Substitutions in a minibinder against a CobQ/CobB/MinD/ParA domain protein

The target is a CobQ/CobB/MinD/ParA nucleotide binding domain-containing protein from Actinomycetota.

Target sequence: MTRGTTRHVDHLLLVAEPYFKSMETARRYHHLATDLGIPAVEVVGNKLRPGDEGIVEAFCEANGFTYAATIPHDDAFLEAERLGVAPIDHRPDAPGVGAIVELARRLVPGD

Starting binder: MDDREVLRRYAEEDDIAVYDLDVVDPDGRAFIAVPSDRKDAGAFFATLKKAIERVIRRRRRRRRRRQ

Folding the sequences together gives this model.
Amino acid sequence: MTRGTTRHVDHLLLVAEPYFKSMETARRYHHLATDLGIPAVEVVGNKLRPGDEGIVEAFCEANGFTYAATIPHDDAFLEAERLGVAPIDHRPDAPGVGAIVELARRLVPGD
Amino acid sequence: MDDREVLRRYAEEDDIAVYDLDVVDPDGRAFIAVPSDRKDAGAFFATLKKAIERVIRRRRRRRRRRQ
Repeated sequence: MTRGTTRHVDHLLLVAEPYFKSMETARRYHHLATDLGIPAVEVVGNKLRPGDEGIVEAFCEANGFTYAATIPHDDAFLEAERLGVAPIDHRPDAPGVGAIVELARRLVPGD
Repeated sequence: MDDREVLRRYAEEDDIAVYDLDVVDPDGRAFIAVPSDRKDAGAFFATLKKAIERVIRRRRRRRRRRQ
């Protein structure tokens, strides 16, 4: 018997921003992922500002997609980019970083 | 043709990035498709990858010491 040579995607995260082109692309890739038989496809809303909080979630509801998390807009990401480091290493308490940490905890099964 | 190759080919046509988390947890892997062409998609990926690695490390250590 061979060792782990069959490759397939178990989880696909579609990261969508609250504007039309981004969400339309997520919809197309969600359909592609379904056709491929990927068992877990989830949408993550990213860069949500005050006033935008529900936009990506409403998109998911309208299309029957699973909405996994909301990641707020956070200047810490741009700051980390300028410094050439990961945001979690730069500002571990930033709201955007915290949201990603919570997403990570949910994605990894608890055994 | 495997799923990663299909996703990568479509992403190239749409000029978006697909990130492979390459998670060592045997329970699964995740590809992240970023539907936006924005530069800071890499920052999201770097944070998520590090967060997942930390969670996996902590959970594997707890399993070895408990049960």

All structures and effects on binding here are computed predictions, not measurements.

1. Problem: What does F31Y+R54E do, in the binder's second strand and second helix? Solution: Predicted affinity is about the same, so the starting design remains the incumbent. Tyr31 lies against target His11 and Leu107, giving up Phe31's contact with target Val9 and backbone hydrogen bonds to His11 and Leu13. Glu54 loses arginine's salt bridge to target Asp89. The contacts do not explain why these losses are tolerated.

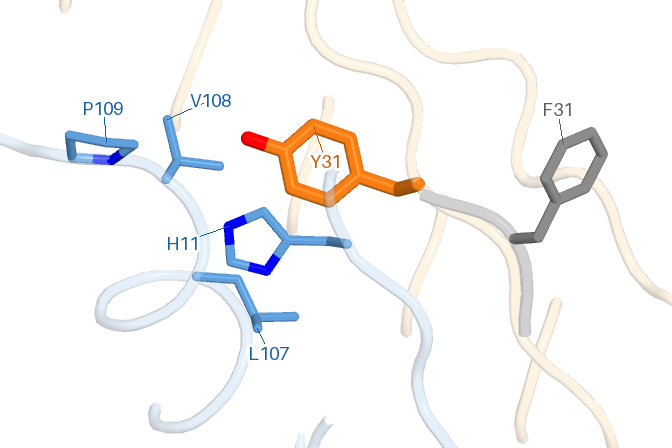
F31Y near target His11 and Leu107, with the old binder overlaid on the new pose, the old side chain gray, the new orange and target residues blue. The close-ups each come from a single predicted structure, whose polar contacts are dashed; a bond that most other predictions lack is treated as absent in the text.

2. Problem: How does R4M+I16L fare, in the first helix and following loop? Solution: Binding is predicted to hold steady, and the incumbent stays. Met4 rests on target Val9, which arginine only grazes, while Leu16 meets target Tyr29 as isoleucine does, a conservative hydrophobic exchange.

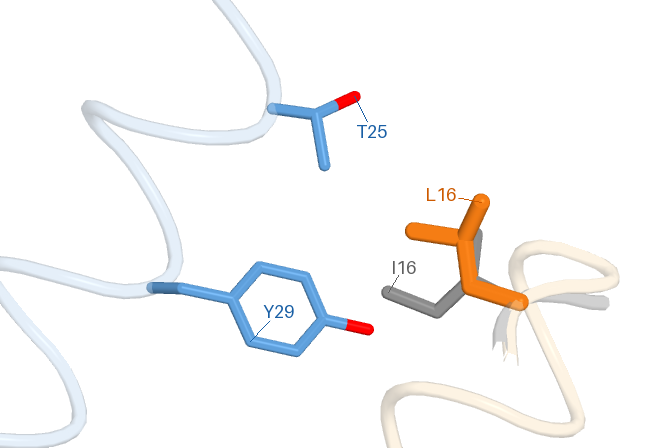
I16L beside target Thr25 and Tyr29.

3. Problem: What if F31N puts a small polar side chain in the second strand? Solution: Expected affinity hardly moves, and the variant is dropped. Asn31 still touches target Val9 but loses the backbone bonds to target His11 and Leu13. An aromatic ring appears dispensable here.

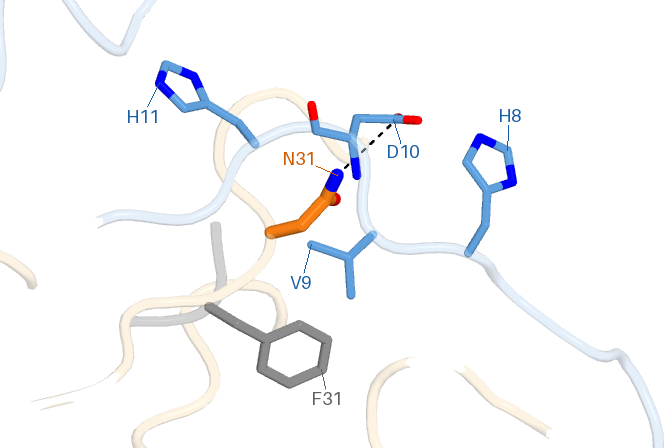
F31N near target Val9 and His11, with the old binder overlaid on the new pose.

4. Problem: What follows from Y10F+I32L+P35A, in the first helix and second strand? Solution: Predicted affinity is similar, so the incumbent stands. Phe10 keeps tyrosine's contacts with target Tyr29 and Leu32, suggesting that the hydroxyl adds little. Binder Leu32 gains backbone bonds to target His11 and Leu13, while Ala35 largely loses proline's packing against target Val15, Ser22 and Thr25. Gains and losses may cancel.

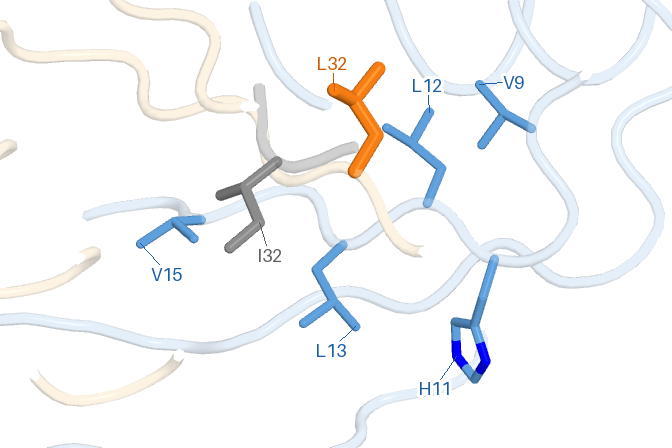
I32L among target Val9, His11, Leu12 and Leu13.

5. Problem: How does the second helix take A43R+F44Y+L48V? Solution: This variant is predicted to impair binding and is discarded. Arg43 adds a salt bridge to target Glu81, but Tyr44 leaves phenylalanine's partners, target Val15 and Ile100, for Asn46 and Phe77. The shorter Val48 no longer reaches target Ala104. Poorer hydrophobic packing is a plausible cause, though no substitution is tested alone.

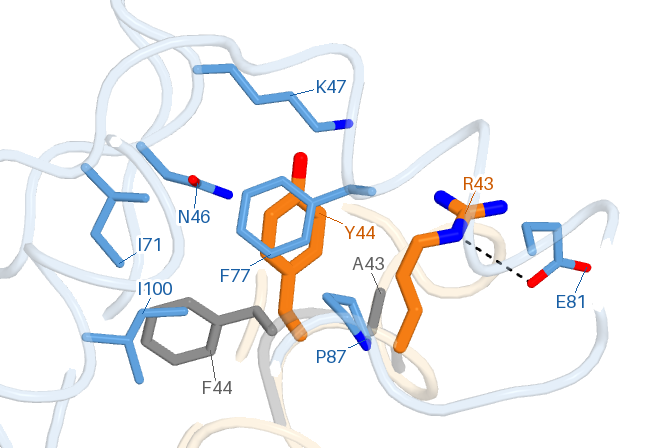
F44Y and A43R near target Asn46, Phe77, Glu81 and Ile100.

6. Problem: What about D3K+A11K+R29N, in the first helix and second strand? Solution: Little change in affinity is expected, and none is kept. Lys3 trades aspartate's hydrogen bond to target Val9 for a backbone bond to target Arg7. Lys11 loses alanine's backbone bond to target Tyr29, and Asn29 loses arginine's to target His11, without evident net cost.

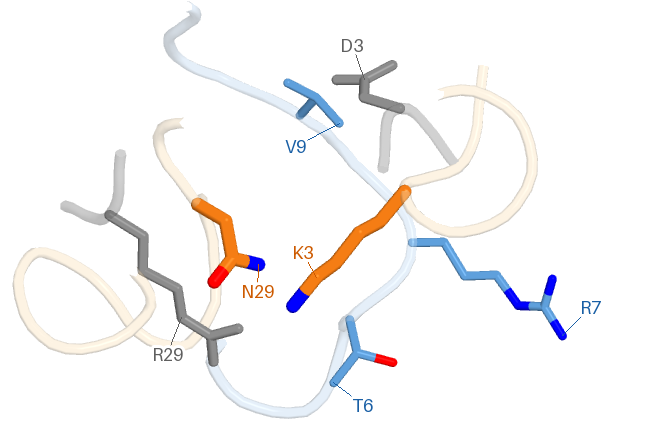
D3K and R29N with target Thr6, Arg7 and Val9, the old binder overlaid on the new pose.

7. Problem: What does D25M+P35Q+D40E+I52N do across both strands, a loop and the second helix? Solution: Predicted binding matches that of the incumbent, which stays. Met25 reaches target Leu107 and Val108, where aspartate has no lasting contact, and Glu40 preserves the salt bridge to target Lys47. Perhaps offsetting the gain, Gln35 retains only target Val15, and Asn52 only target Val108.

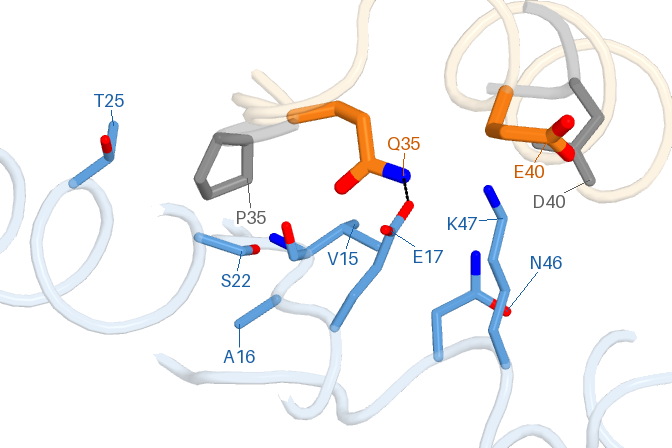
P35Q and D40E near target Val15, Glu17 and Lys47.

8. Problem: How does D2E+D25E+A33V+D40K, spread over loops and strands, compare? Solution: It is predicted to leave binding much the same and is set aside. Glu2 and Glu25 stay peripheral. Val33 touches target Leu13 but lacks alanine's backbone bonds, and Lys40 replaces a salt bridge with a like charge beside target Lys47. These contacts look less favorable and leave the result unexplained.

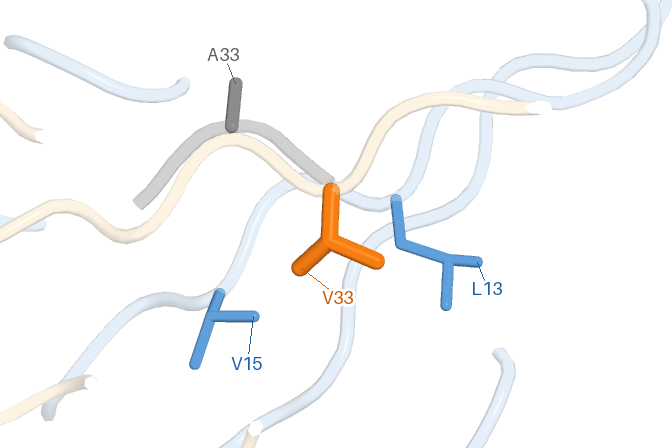
A33V beside target Leu13 and Val15, with the old binder overlaid on the new pose.

9. Problem: What comes of A43E+I52V in the second helix? Solution: Predicted affinity is higher, and this variant becomes the incumbent. Val52 keeps isoleucine's partners, target Ala104 and Val108. Glu43 keeps target Phe77, loses Pro87 and approaches the similarly charged Glu81. Neither site explains the gain, which might arise elsewhere: binder Ala30 forms a backbone bond to target His11, and binder Val34 meets target Tyr29.

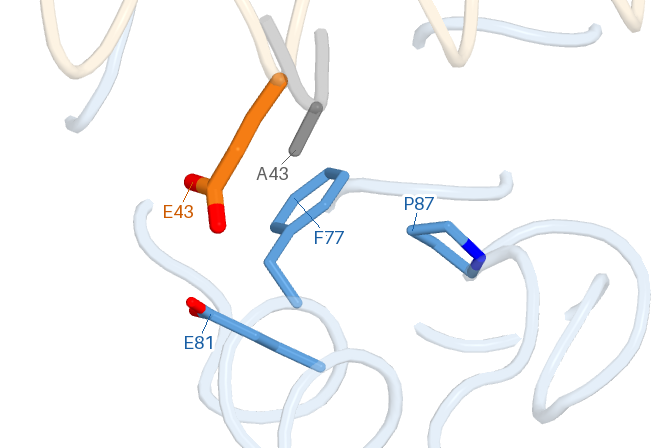
A43E near target Phe77, Glu81 and Pro87.

10. Problem: Does D2S, near the binder's amino terminus, matter? Solution: Expected affinity is essentially unchanged, so the incumbent holds. Aspartate only brushes target Thr6, and serine has no stable partner. Hydrogen bonds from binder Ala30 and Ser36 disappear without apparent penalty.

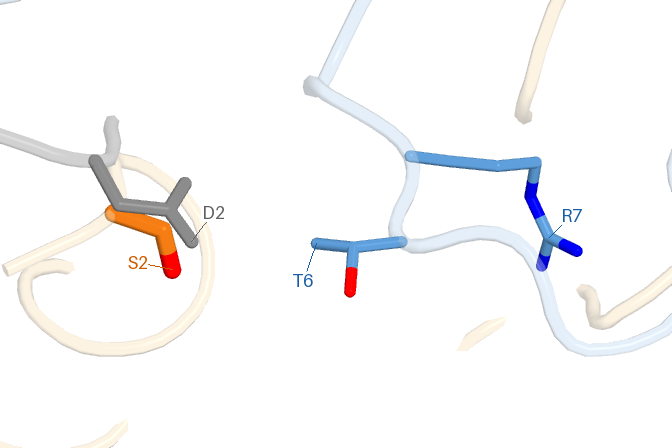
D2S near target Thr6 and Arg7.

11. Problem: What happens with P35I in the second strand? Solution: The substitution is predicted to improve binding and is carried forward. Proline, which only grazes target Val15 in the incumbent, has no backbone NH to donate. Ile35 forms backbone bonds with target Leu13 and Val15 and nestles against target Leu12, Leu14 and Tyr29. Binder Ala33 makes those bonds in the starting design, so the strand pairing has shifted. A strand-favoring hydrophobic residue probably helps by supplying both pairing and packing.

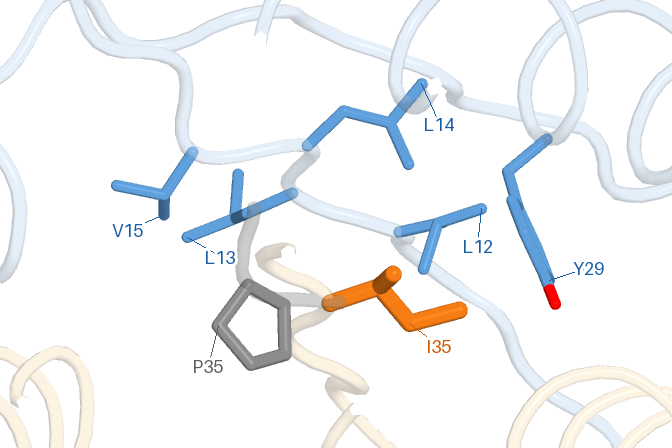
P35I among target Leu12, Leu13, Leu14, Val15 and Tyr29.

12. Problem: How does V23I+D25T+R38G fare, in the first strand and the loop before the second helix? Solution: It is expected to enhance affinity and replaces the incumbent. Ile23 extends valine's contact with target Pro109 to Leu107 and Val108, while Thr25 remains marginal. Gly38 gives up arginine's salt bridge to target Glu17. Wider hydrophobic coverage may outweigh that loss, but the three effects cannot be separated.

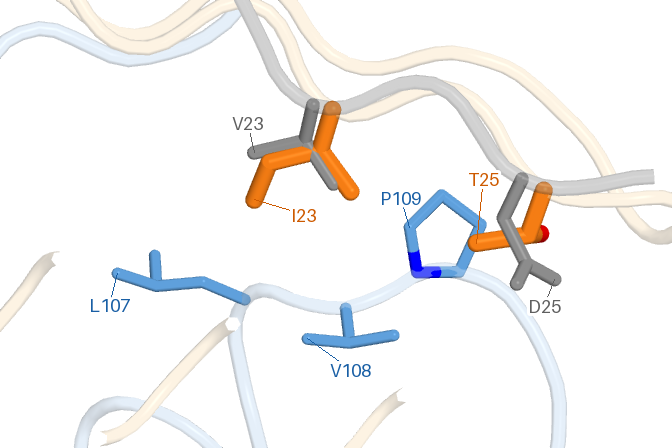
V23I and D25T beside target Leu107, Val108 and Pro109.

13. Problem: What about D2S+A33L+K39D+V55T, in loops, the second strand and the second helix? Solution: Binding is predicted to improve, and all four are kept. Leu33 retains alanine's backbone bonds to target His11 and Leu13 and also reaches target Leu12. Asp39 makes a salt bridge to target Lys47, where lysine has no steady partner. Thr55 loses target Ala104, and Ser2, neutral alone earlier, stays free. Added packing and charge pairing are plausible contributors, though neither is isolated.

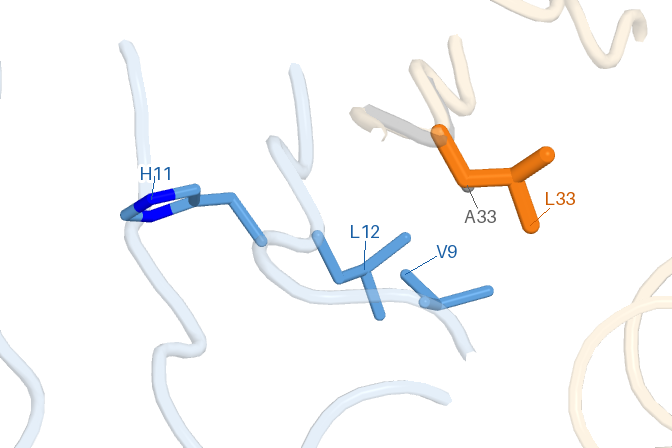
A33L near target Val9, His11 and Leu12.

14. Problem: What does I16L+I32V do, in a loop and the second strand? Solution: Predicted affinity stays level, and the incumbent remains. Leu16 adds target Thr25 to its contact with Tyr29, while the smaller Val32 keeps target His11 and Leu13 but loses Leu107. The packing changes may balance.

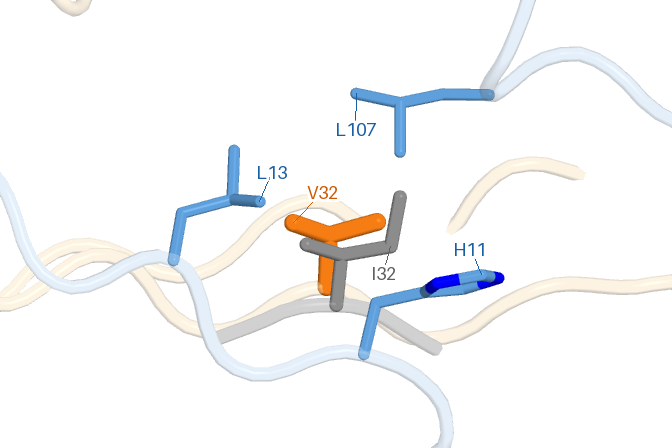
I32V beside target His11, Leu13 and Leu107.

15. Problem: How does the second strand take A30T? Solution: No real shift in binding is predicted, so alanine stays. Both residues lean on target Pro109, suggesting that threonine's extra bulk and hydroxyl offer little.

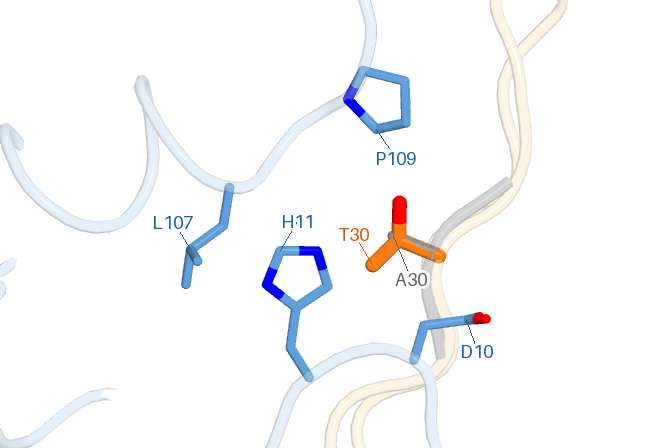
A30T near target Asp10, His11, Leu107 and Pro109.

16. Problem: What follows from M1P at the binder's amino terminus? Solution: Affinity is expected to be comparable, and the variant is not adopted. Neither methionine nor proline holds a contact with the target, which probably accounts for the indifference.

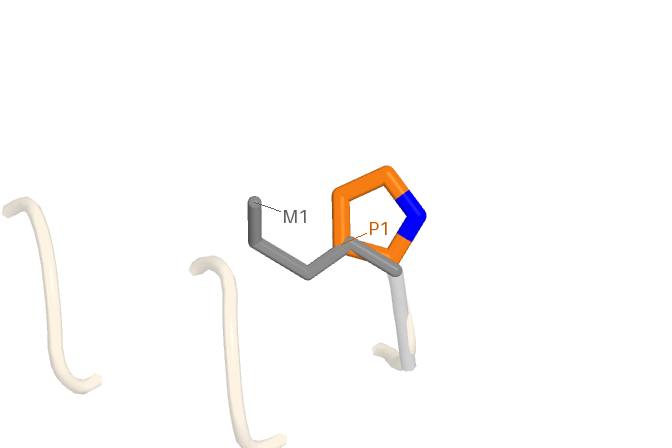
M1P, with no target residue near enough to draw.

The best design is variant 13, which carries D2S+V23I+D25T+A33L+P35I+R38G+K39D+A43E+I52V+V55T. It is predicted to bind far better than the starting design, and its interface is modelled with confidence.

Final binder: MSDREVLRRYAEEDDIAVYDLDIVTPDGRAFILVISDGDDAGEFFATLKKAVERTIRRRRRRRRRRQ

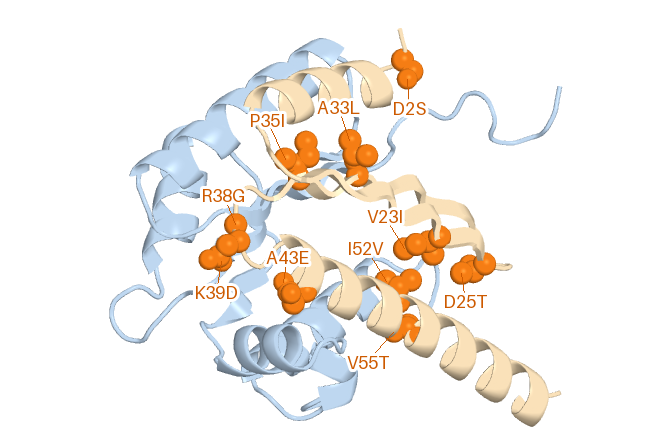
The final complex, with the target pale blue, the binder pale orange and side chains that differ from the start as orange spheres.

What, then, does this target want? The predictions favor a binder strand whose backbone, at positions 31, 33 and 35, pairs with the target stretch from Asp10 to Val15. Aliphatic side chains at binder 33 and 35 cover target Leu12 and Leu14, and Ile35 is the only substitution shown to improve predicted binding alone. Nearby, hydrophobic binder Ile23 and Ile32 meet target Leu107.

The helices supply further packing. In the first, binder Val6, Leu7 and Tyr10 cover target Tyr29, Leu32 and Leu36. In the second, binder Phe44, Leu48 and Val52 present nonpolar groups to target Ile100, Ala104 and Val108. Around them, acidic binder Asp14 pairs with target Arg28, and binder Asp39 and Asp40 with target Lys47. Basic binder Lys50 and Arg54 pair with target Asp89, and binder Arg59 and Arg62 with target Asp111.

The predictions favor attention to packing over salt bridges, since several variants lose a bridge without a net penalty. They argue against proline at binder 35, and against combining a bulky Arg43, a more polar Tyr44 and a shorter Val48 in the second helix.